Variants of an antibody Fv designed against HybE

The target was the [NiFe]-hydrogenase assembly chaperone HybE from Gammaproteobacteria.

Target sequence: MPLNFTNNPAELVEQVFTDIHLNEMADLPFVNPYLSVKSVGFALFEGDWLGILLTPWTLSALVIAGPNRNWQDFTVGDKFGLKLPSGDYTFFVGQHEKLGTYLSCSLLSPVGDIANQQAGLKLAEDIRRLITAIPTTELHVDDQSRRALFGKLLKTELTS

Starting Fv, with each chain numbered sequentially: VH: EVQLVQSGAEVKKPGESLKISCKGSGYTYGFSVFGWVRQMPGKGLEWMGIIHLDDSYIRYSPSFQGQVTISADKSISTAYLQWSSLKASDTAMYYCARVKFSQKYLTIKEYWGQGTLVTVSS VL: QSVLTQPPSVSGAPGQRVTISCTGSSSNIGAGYRVHWYQQLPGTAPKLLIYGNNKRPSGVPDRFSGSKSGTSASLAITGLQSEDEADYYCQSLDRSIRLFVFGGGTKLTVL

A model of the two together, with the target as the first chain:
């Protein structure tokens, strides 16, 4: 049974992924020791909770089911296209007992080039604004195109 | 979960080049990391290095830095280990291992290949 | 010269208990990184035996157990059986190398 969220799930997302960090990820060589899990900019977008998740191993966009969402036909690992103002994004279906069915898109992996938590949060905030604010005419956006765009954004933030 | 399949055994002469492969299944959310482990005849296991499948993050053990090249092809979930000029001392069993994020359980899963025997002799 | 030190060999009779030590440093086990143990039967790939210091994957008998204290770890095997004859390796992350490191390996002989 998928879960639906009437209230902002940001703190729950942080709790879930902090537990994953501590229990699964902490001893991996590519994990950035200067970062900690933080959800950024979770807000309703077209009825569902859209936000950015910063972790020591990845920077991702998440879509958590809003109060009226029904994703009962989705299978974990399936791809799901999502039309956002900045372009079309490919999301993967995930599942967690506390989050229910949700969508995720890896934007940057690994995150070793992010110098510290402040830089990571700034990048996440900029990406969150980019995703919903910048219109695009790109009709055939794919994972590589999206990563090239976000990589450009990262370079700008690092040099600023 | 999915098995790792390594390329077959190789018999080579010193000075020849070689590229061996390790194929896993599918793309995963978050990350997928391959690593190479050497086992010389009668000796222990040694990590050679790792590669993050989604980009250019590569980390070599100091003993192997500059001695081999680790690379990957994300589109077919395959990692490679490569020598430009083999030495007799490169005779060993080479294992690949894969650490990937399981979207089903939001956990890490670890897999090992069957090994590739490389023999370098005149 | 492995980064993690293990005895080269241990032995025991069927039914007995043996332990295999793994001694690290402040850059690995002593930094708080968890210890994993691998079993390698002759002619086969390594197989994960213990992870996260003391957890067993599905299918590993409870006569295998692990512990960690300070800069060292230990694998205990009780009720020894002939099929336990294998090489055993500890593994941890090393923060100065920024990569996994193995112990030198321990050959277990069942007498």
């Amino acid at each position: 049974m998928p879960l639906n969220f009437t209230n902002n799930p940001a703190e729950l997302v942080e709790q879930v992924f902090t537990d994953i960090h501590l229990n699964e990820m902490a001893d991996l060589p590519f994990v950035n020791p200067y970062l900690s899990v933080k959800s950024v900019g979770f807000a309703l977008f077209e009825g569902d909770w859209l936000g950015i998740l910063l972790t020591p191993w990845t920077l991702s966009a998440l879509v958590i089911a809003g109060p009226n969402r029904n994703w009962q036909d989705f299978t974990v690992g399936d791809k799901f296209g999502l039309k956002l103002p900045s372009g079309d994004y490919t999301f993967f279906v995930g599942q967690h007992e506390k989050l229910g069915t949700y969508l995720s898109c890896s934007l940057l992996s690994p995150v070793g080039d992010i110098a510290n938590q402040q830089a990571g949060l700034k990048l996440a905030e900029d990406i969150r604004r980019l995703i919903t604010a910048i219109p695009t005419t790109e009709l055939h956006v794919d994972d590589q195109s999206r990563r090239a765009l976000f990589g450009k954004l990262l370079k700008t933030e690092l040099t600023s | 979960e999915v098995q790792l399949v390594q390329s077959g055994a190789e018999v080579k002469k010193p000075g020849e080049s070689l590229k061996i492969s390790c194929k896993g299944s599918g793309y995963t959310y978050g990350f997928s990391v391959f690593g190479w482990v050497r086992q010389m005849p009668g000796k222990g296991l040694e990590w050679m290095g790792i590669i993050h499948l989604d980009d250019s993050y590569i980390r070599y053990s100091p003993s192997f830095q500059g001695q081999v090249t680790i690379s990957a092809d994300k589109s077919i979930s395959t990692a490679y280990l490569q020598w430009s000029s083999l030495k007799a001392s490169d005779t060993a069993m080479y294992y690949c291992a894969r650490v990937k994020f399981s979207q089903k359980y939001l956990t890490i899963k670890e897999y090992w290949g069957q090994g590739t025997l490389v023999t370098v002799s005149s | 010269q492995s980064v993690l030190t293990q005895p080269p060999s241990v032995s025991g009779a069927p039914g007995q208990r043996v332990t295999i030590s793994c001694t690290g440093s402040s850059s690995n086990i002593g930094a708080g990184y968890r210890v994993h143990w691998y079993q390698q039967l002759p002619g086969t790939a390594p197989k994960l035996l213990i992870y996260g210091n003391n957890k067993r994957p599905s299918g590993v008998p409870d006569r295998f157990s692990g512990s960690k204290s300070g800069t060292s770890a230990s694998l205990a095997i009780t009720g020894l059986q002939s099929e336990d004859e294998a090489d055993y390796y500890c593994q941890s992350l090393d923060r100065s190398i920024r990569l996994f490191v193995f112990g030198g390996g321990t050959k277990l002989t069942v007498l």

All structures and binding outcomes described here were computed by a predictive model, and none was measured experimentally.

In the first step, heavy D54Y + light Y33I, predicted affinity fell. Heavy Asp54 had only grazed target Ser109 and Arg147, while light Tyr33 had rested against target Asp27. The variant could not be placed reliably on the target, so its contacts offered no explanation, and neither change could be singled out. The starting design was retained.

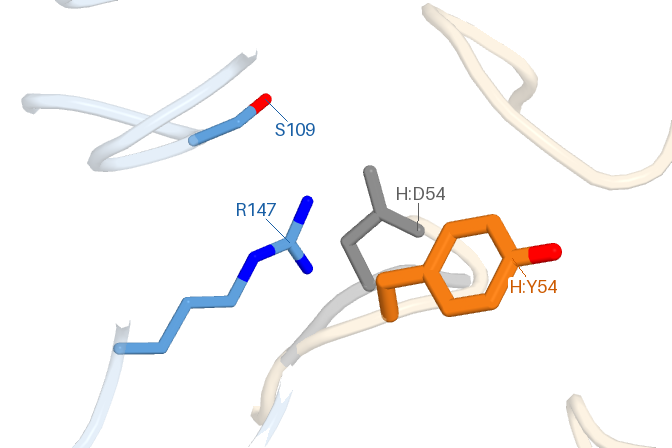
Heavy D54Y near target Ser109 and Arg147, with the variant laid onto the earlier pose, the old side chain in gray, the new one in orange and target residues in blue. Here and below, any dashes link polar atoms that lie close in one sampled model; the description keeps to bonds found in a majority of the models.

With heavy D55S, predicted affinity rose sharply. Serine lay against target Pro110 just as aspartate had, but the surrounding interface adjusted. Hydrogen bonds formed from the heavy Phe31 backbone to target Ser109 and from heavy Tyr57 to target Asp113, and heavy Ile50 reached target Phe30, although heavy Phe101 lost contact with target Met25. A small, neutral side chain probably suited this loop better than a carboxylate, which is costly to shield from water. This variant became the best design so far.

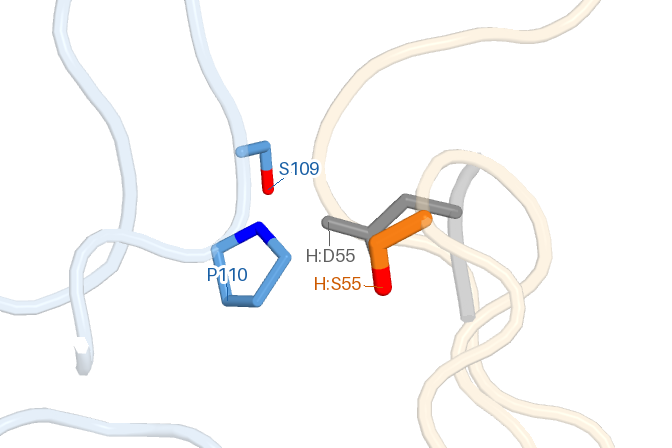
Heavy D55S beside target Ser109 and Pro110.

Heavy Q103E + light F100W made predicted affinity fall steeply. The backbone of heavy Gln103 had formed a hydrogen bond with target Tyr102, whereas the glutamate sat against target Phe92. Light Trp100 kept the phenylalanine's contacts with target Leu28 and Pro29 and added a hydrogen bond to the target Asp27 backbone. Elsewhere, heavy Tyr27 left target Phe92 and heavy Ile50 left target Phe30. A charge beside an aromatic ring or the bulk of the indole could have been responsible, and neither change was kept.

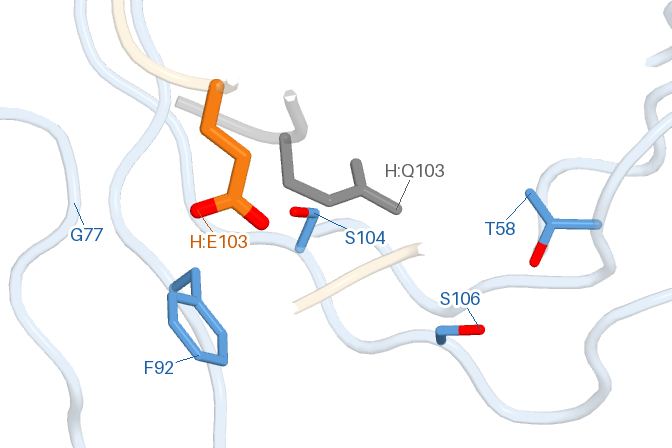
Heavy Q103E with target residues including Phe92, Ser104 and Ser106.

The next step was heavy F31Y + heavy Q103K, and predicted affinity fell far below that of the best design so far. Heavy Phe31 had nestled among target Met25, Leu28, Phe30, Val31 and Trp57. Tyrosine lost the Phe30 and Val31 contacts, along with the backbone hydrogen bond to target Ser109. Heavy Lys103 only brushed target Gln95 and Tyr102, without the earlier hydrogen bond. The added hydroxyl may have fitted poorly in such nonpolar surroundings, but its effect was not separated from that of the lysine. Both were discarded.

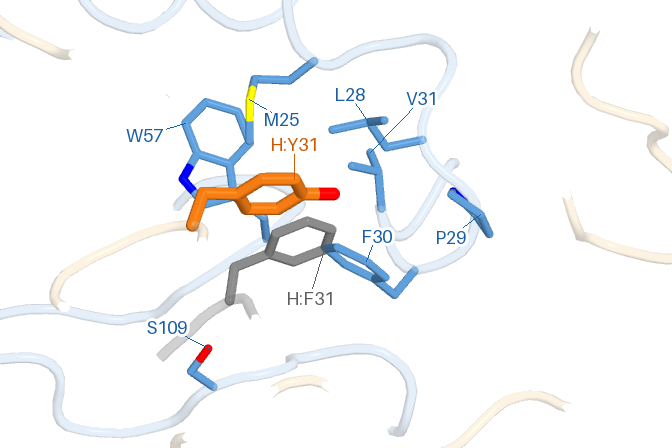
Heavy F31Y among target Met25, Leu28, Phe30, Val31 and Trp57.

For heavy Y57P + light R98D, predicted affinity rose. Heavy Pro57 preserved the tyrosine's packing against target Phe30 and Pro110 but gave up its hydrogen bond to target Asp113. Light Arg98 had scarcely reached target Pro29, whereas aspartate lay against it and formed a hydrogen bond with the target Phe30 backbone, plausibly because a short carboxylate can accept one from an exposed amide. Heavy Ser55 also traded its contact with target Pro110 for a hydrogen bond to the target Ser109 backbone. The gain belonged to the pair, and both changes were carried forward.

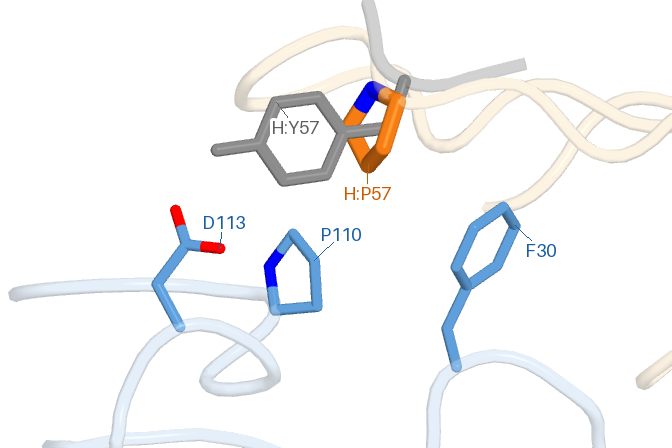
Heavy Y57P next to target Phe30, Pro110 and Asp113.

Heavy S55D restored the starting residue at that position, and predicted affinity fell. The serine's hydrogen bond to the target Ser109 backbone disappeared, leaving aspartate in only glancing contact with target Leu108, Ser109 and Pro110. Heavy Tyr29 gained contacts with target Phe92 and Ser104, but heavy Phe31 lost target Phe30 and heavy Phe101 lost target Trp57. Serine, now favored over aspartate in two backgrounds, stayed.

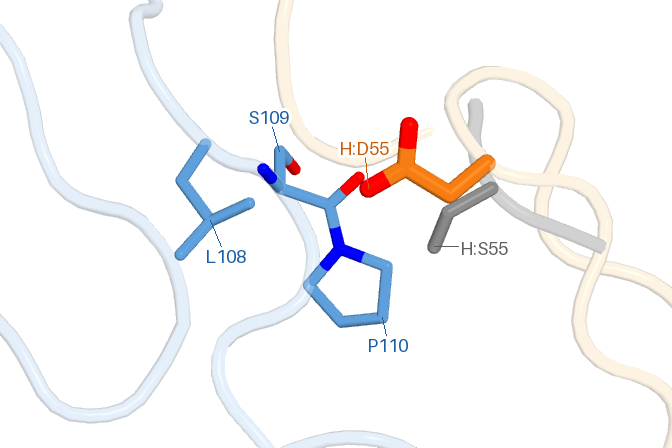
Heavy S55D alongside target Leu108, Ser109 and Pro110.

When light D98Y + light F100M was introduced, predicted affinity fell. Light Tyr98 made no lasting contact, giving up both the packing against target Pro29 and the hydrogen bond to the target Phe30 backbone. Light Met100 held target Pro29 but not Leu28, and nearby light Leu93 lost both. Together the changes appeared to loosen the light chain's hold on this target loop, and they were dropped.

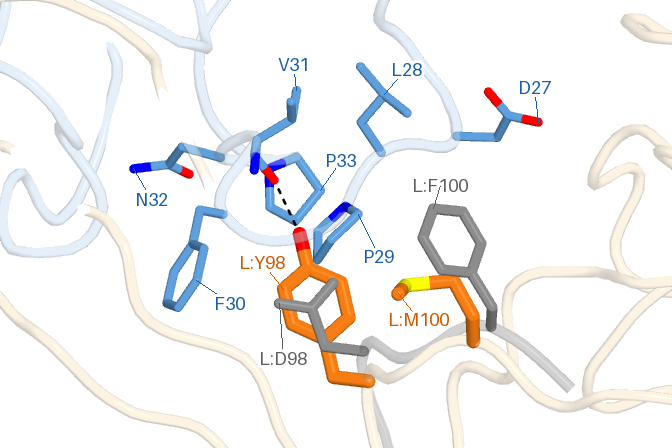
Light F100M and light D98Y along the target segment from Asp27 to Pro33.

Heavy F101Y, in the third heavy-chain binding loop, brought a fall in predicted affinity. Phenylalanine had touched target Ile20, Met25 and Trp57, and tyrosine retained Met25 and Trp57 only. Since the two differ by just a hydroxyl, a likely cause was the intrusion of a polar group into a hydrophobic patch. The best design so far was unchanged.

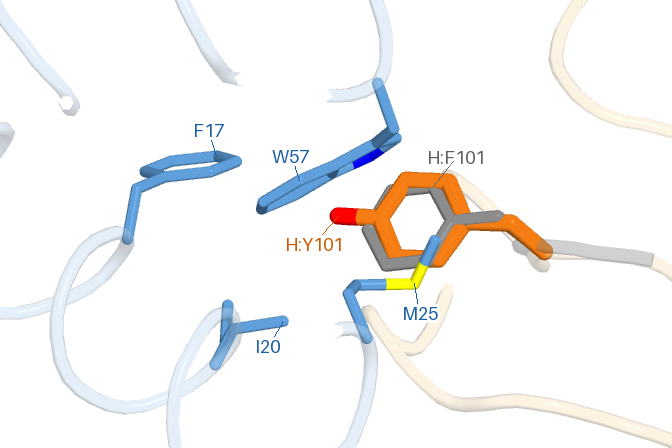
Heavy F101Y with target Phe17, Ile20, Met25 and Trp57.

Light D98E left predicted affinity about level. The longer glutamate only skimmed target Pro29 and lacked the aspartate's hydrogen bond to the target Phe30 backbone. Meanwhile, light Arg34 gained packing and a hydrogen bond at target Glu24, and heavy Tyr27 formed a hydrogen bond with target Asp143. Either these gains compensated or the aspartate's bond contributed little. Light Asp98 was kept.

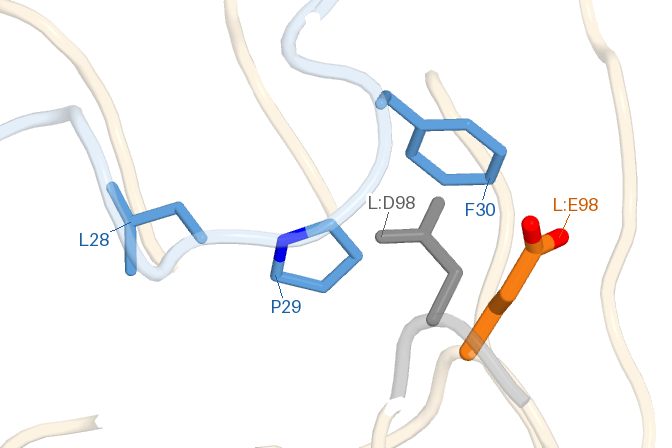
Light D98E near target Leu28, Pro29 and Phe30.

After heavy F101L + light L93F, predicted affinity fell sharply. Heavy Phe101 had contacted target Ile20, Met25 and Trp57, and light Leu93 had lain along target Asp27, Leu28 and Pro29. No trustworthy arrangement of the new complex was obtained. A ring at light position 93 might have crowded the target loop, but this step alone could not divide the loss between the changes, and the variant was set aside.

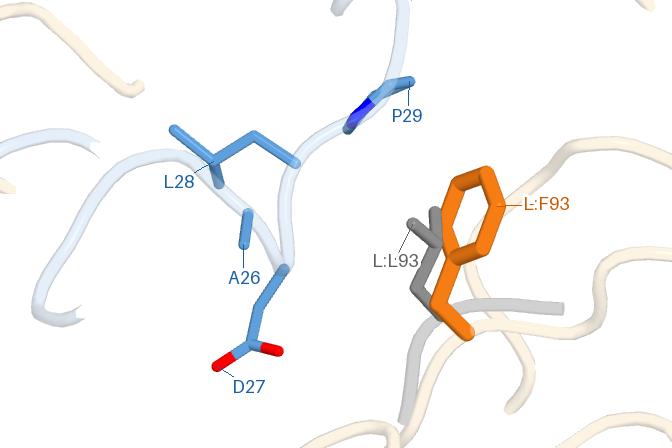
Light L93F by target Ala26, Asp27, Leu28 and Pro29, with the variant superimposed on the earlier pose.

With light L93T + light D98T, predicted affinity held roughly steady. Light Thr93 replaced the leucine's packing with a hydrogen bond to the target Asp27 backbone. Light Thr98 made only marginal contact with target Pro29 and no bond to target Phe30. Heavy Gln103 gained a hydrogen bond to target Ser104, while heavy Val99 lost target Leu28. New polar contacts may have offset the losses, and the best design so far remained in place.

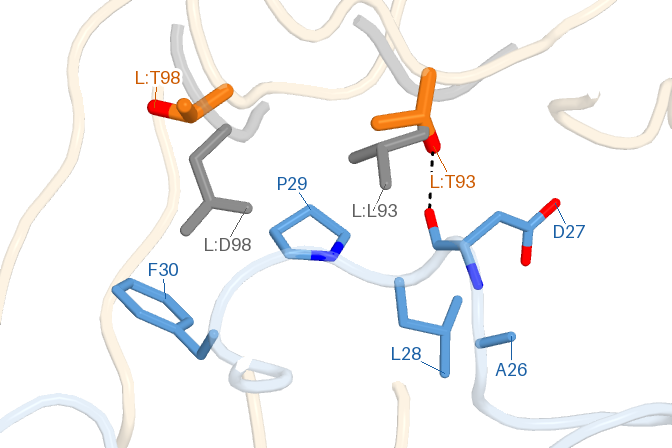
Light L93T and light D98T beside the target loop from Ala26 to Phe30.

Heavy F101S + light L93D produced a large fall in predicted affinity. The variant's position on the target was too uncertain for contacts to be read. On chemical grounds, serine would have removed most of the nonpolar surface facing target Met25 and Trp57, and aspartate would have put a negative charge near target Asp27. Either could have done harm, and neither was adopted.

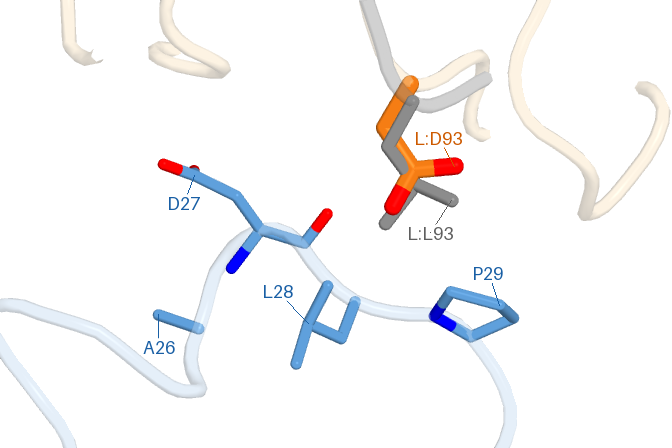
Light L93D by target Ala26, Asp27, Leu28 and Pro29, with the variant overlaid on the earlier pose.

The following step combined heavy Y27I + heavy I108H, and predicted affinity fell. Heavy Tyr27 had leaned on target Phe92, whereas isoleucine found no stable partner. Heavy Ile108 had packed against target Met25 and Leu28, with its backbone hydrogen-bonded to target Glu24. Histidine kept Leu28 and bonded to the Glu24 backbone, but lost Met25. A backbone hydrogen bond between heavy Lys104 and target Gln95 also disappeared. Reduced nonpolar packing at either site may have explained the result, and the pair was not retained.

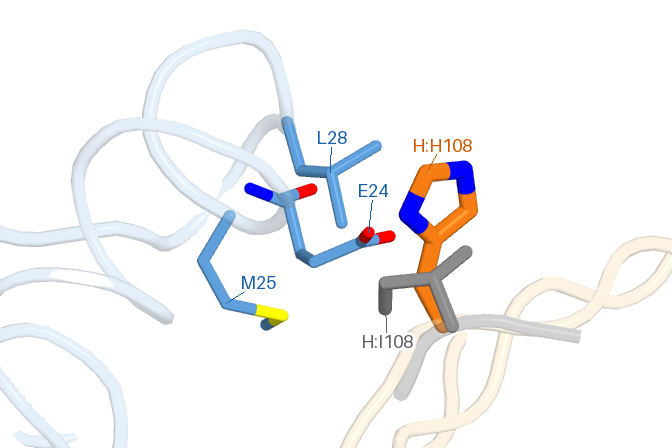
Heavy I108H with target Glu24, Met25 and Leu28.

On introducing heavy V33H + heavy I51V, predicted affinity fell steeply. Heavy His33 still met target Phe30, as valine had, while heavy Val51 lost the isoleucine's faint contact with that residue. The Fv shifted on the target, parting heavy Phe31 from target Leu28, heavy Arg59 from target Phe30 and heavy Lys104 from target Gln95. The larger, more polar histidine might have forced this movement, though it was not tested alone. Both changes were rejected.

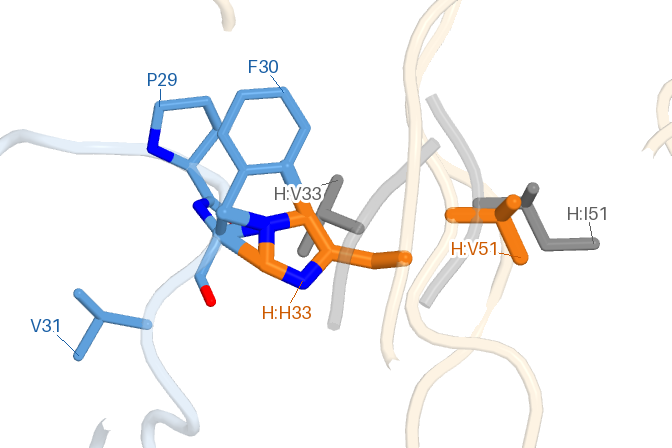
Heavy V33H and heavy I51V near target Pro29, Phe30 and Val31, with the old binder laid onto the new pose.

With heavy P57E + heavy F101L, predicted affinity rose. Heavy Glu57 packed against target Phe30 and Pro110, as proline and tyrosine had. Heavy Leu101 kept target Met25 and Trp57 and released Ile20. Heavy Tyr29 gained packing against target Phe92 and Ser104 and a hydrogen bond to the latter, which may have outweighed losses that included the hydrogen bonds from heavy Ser55 to target Ser109 and from heavy Gln103 to target Tyr102. Neither change could be credited alone, and both were kept. Because leucine was tolerated here, light L93F became the likelier cause of the earlier fall with heavy F101L + light L93F.

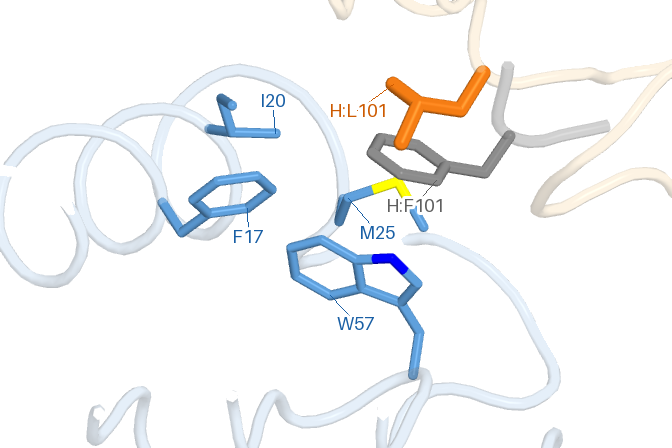
Heavy F101L among target Phe17, Ile20, Met25 and Trp57.

This last variant was the best overall, with a confidently modelled interface and a predicted affinity far above that of the start. Its net changes were heavy D55S + heavy Y57E + heavy F101L + light R98D.

Final Fv: VH: EVQLVQSGAEVKKPGESLKISCKGSGYTYGFSVFGWVRQMPGKGLEWMGIIHLDSSEIRYSPSFQGQVTISADKSISTAYLQWSSLKASDTAMYYCARVKLSQKYLTIKEYWGQGTLVTVSS VL: QSVLTQPPSVSGAPGQRVTISCTGSSSNIGAGYRVHWYQQLPGTAPKLLIYGNNKRPSGVPDRFSGSKSGTSASLAITGLQSEDEADYYCQSLDRSIDLFVFGGGTKLTVL

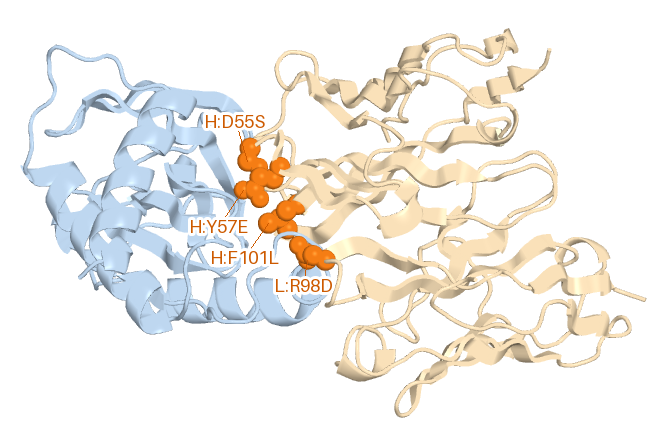
The whole final complex, with the target in pale blue, the binder in pale orange and the side chains that differ from the start as orange spheres.

Taken together, the predictions favored a largely nonpolar surface against target Met25, Leu28, Pro29, Phe30 and Trp57. This came from phenylalanines at heavy 31 and light 100 and from aliphatic side chains at heavy 33, 50, 99, 101 and 108 and light 93. Around that core, light Arg34 formed a salt bridge with target Asp27, heavy Tyr27 and Tyr29 covered target Phe92, heavy His52 hydrogen-bonded to target Ser109, and heavy Leu106 met target Phe17 and Ile20, although none of these surrounding positions was varied alone.

The clearest predicted preferences were for serine over aspartate at heavy 55 and for phenylalanine over tyrosine at heavy 101, where leucine also served. Heavy 57 accepted quite different side chains, light 98 accepted aspartate or glutamate, and threonines were tolerated together at light 93 and 98. On the less certain evidence of paired changes, the predictions favored avoiding polar groups at heavy 31, 33 and 108, a charge at heavy 103, a ring or an acid at light 93, and replacement of light Phe100.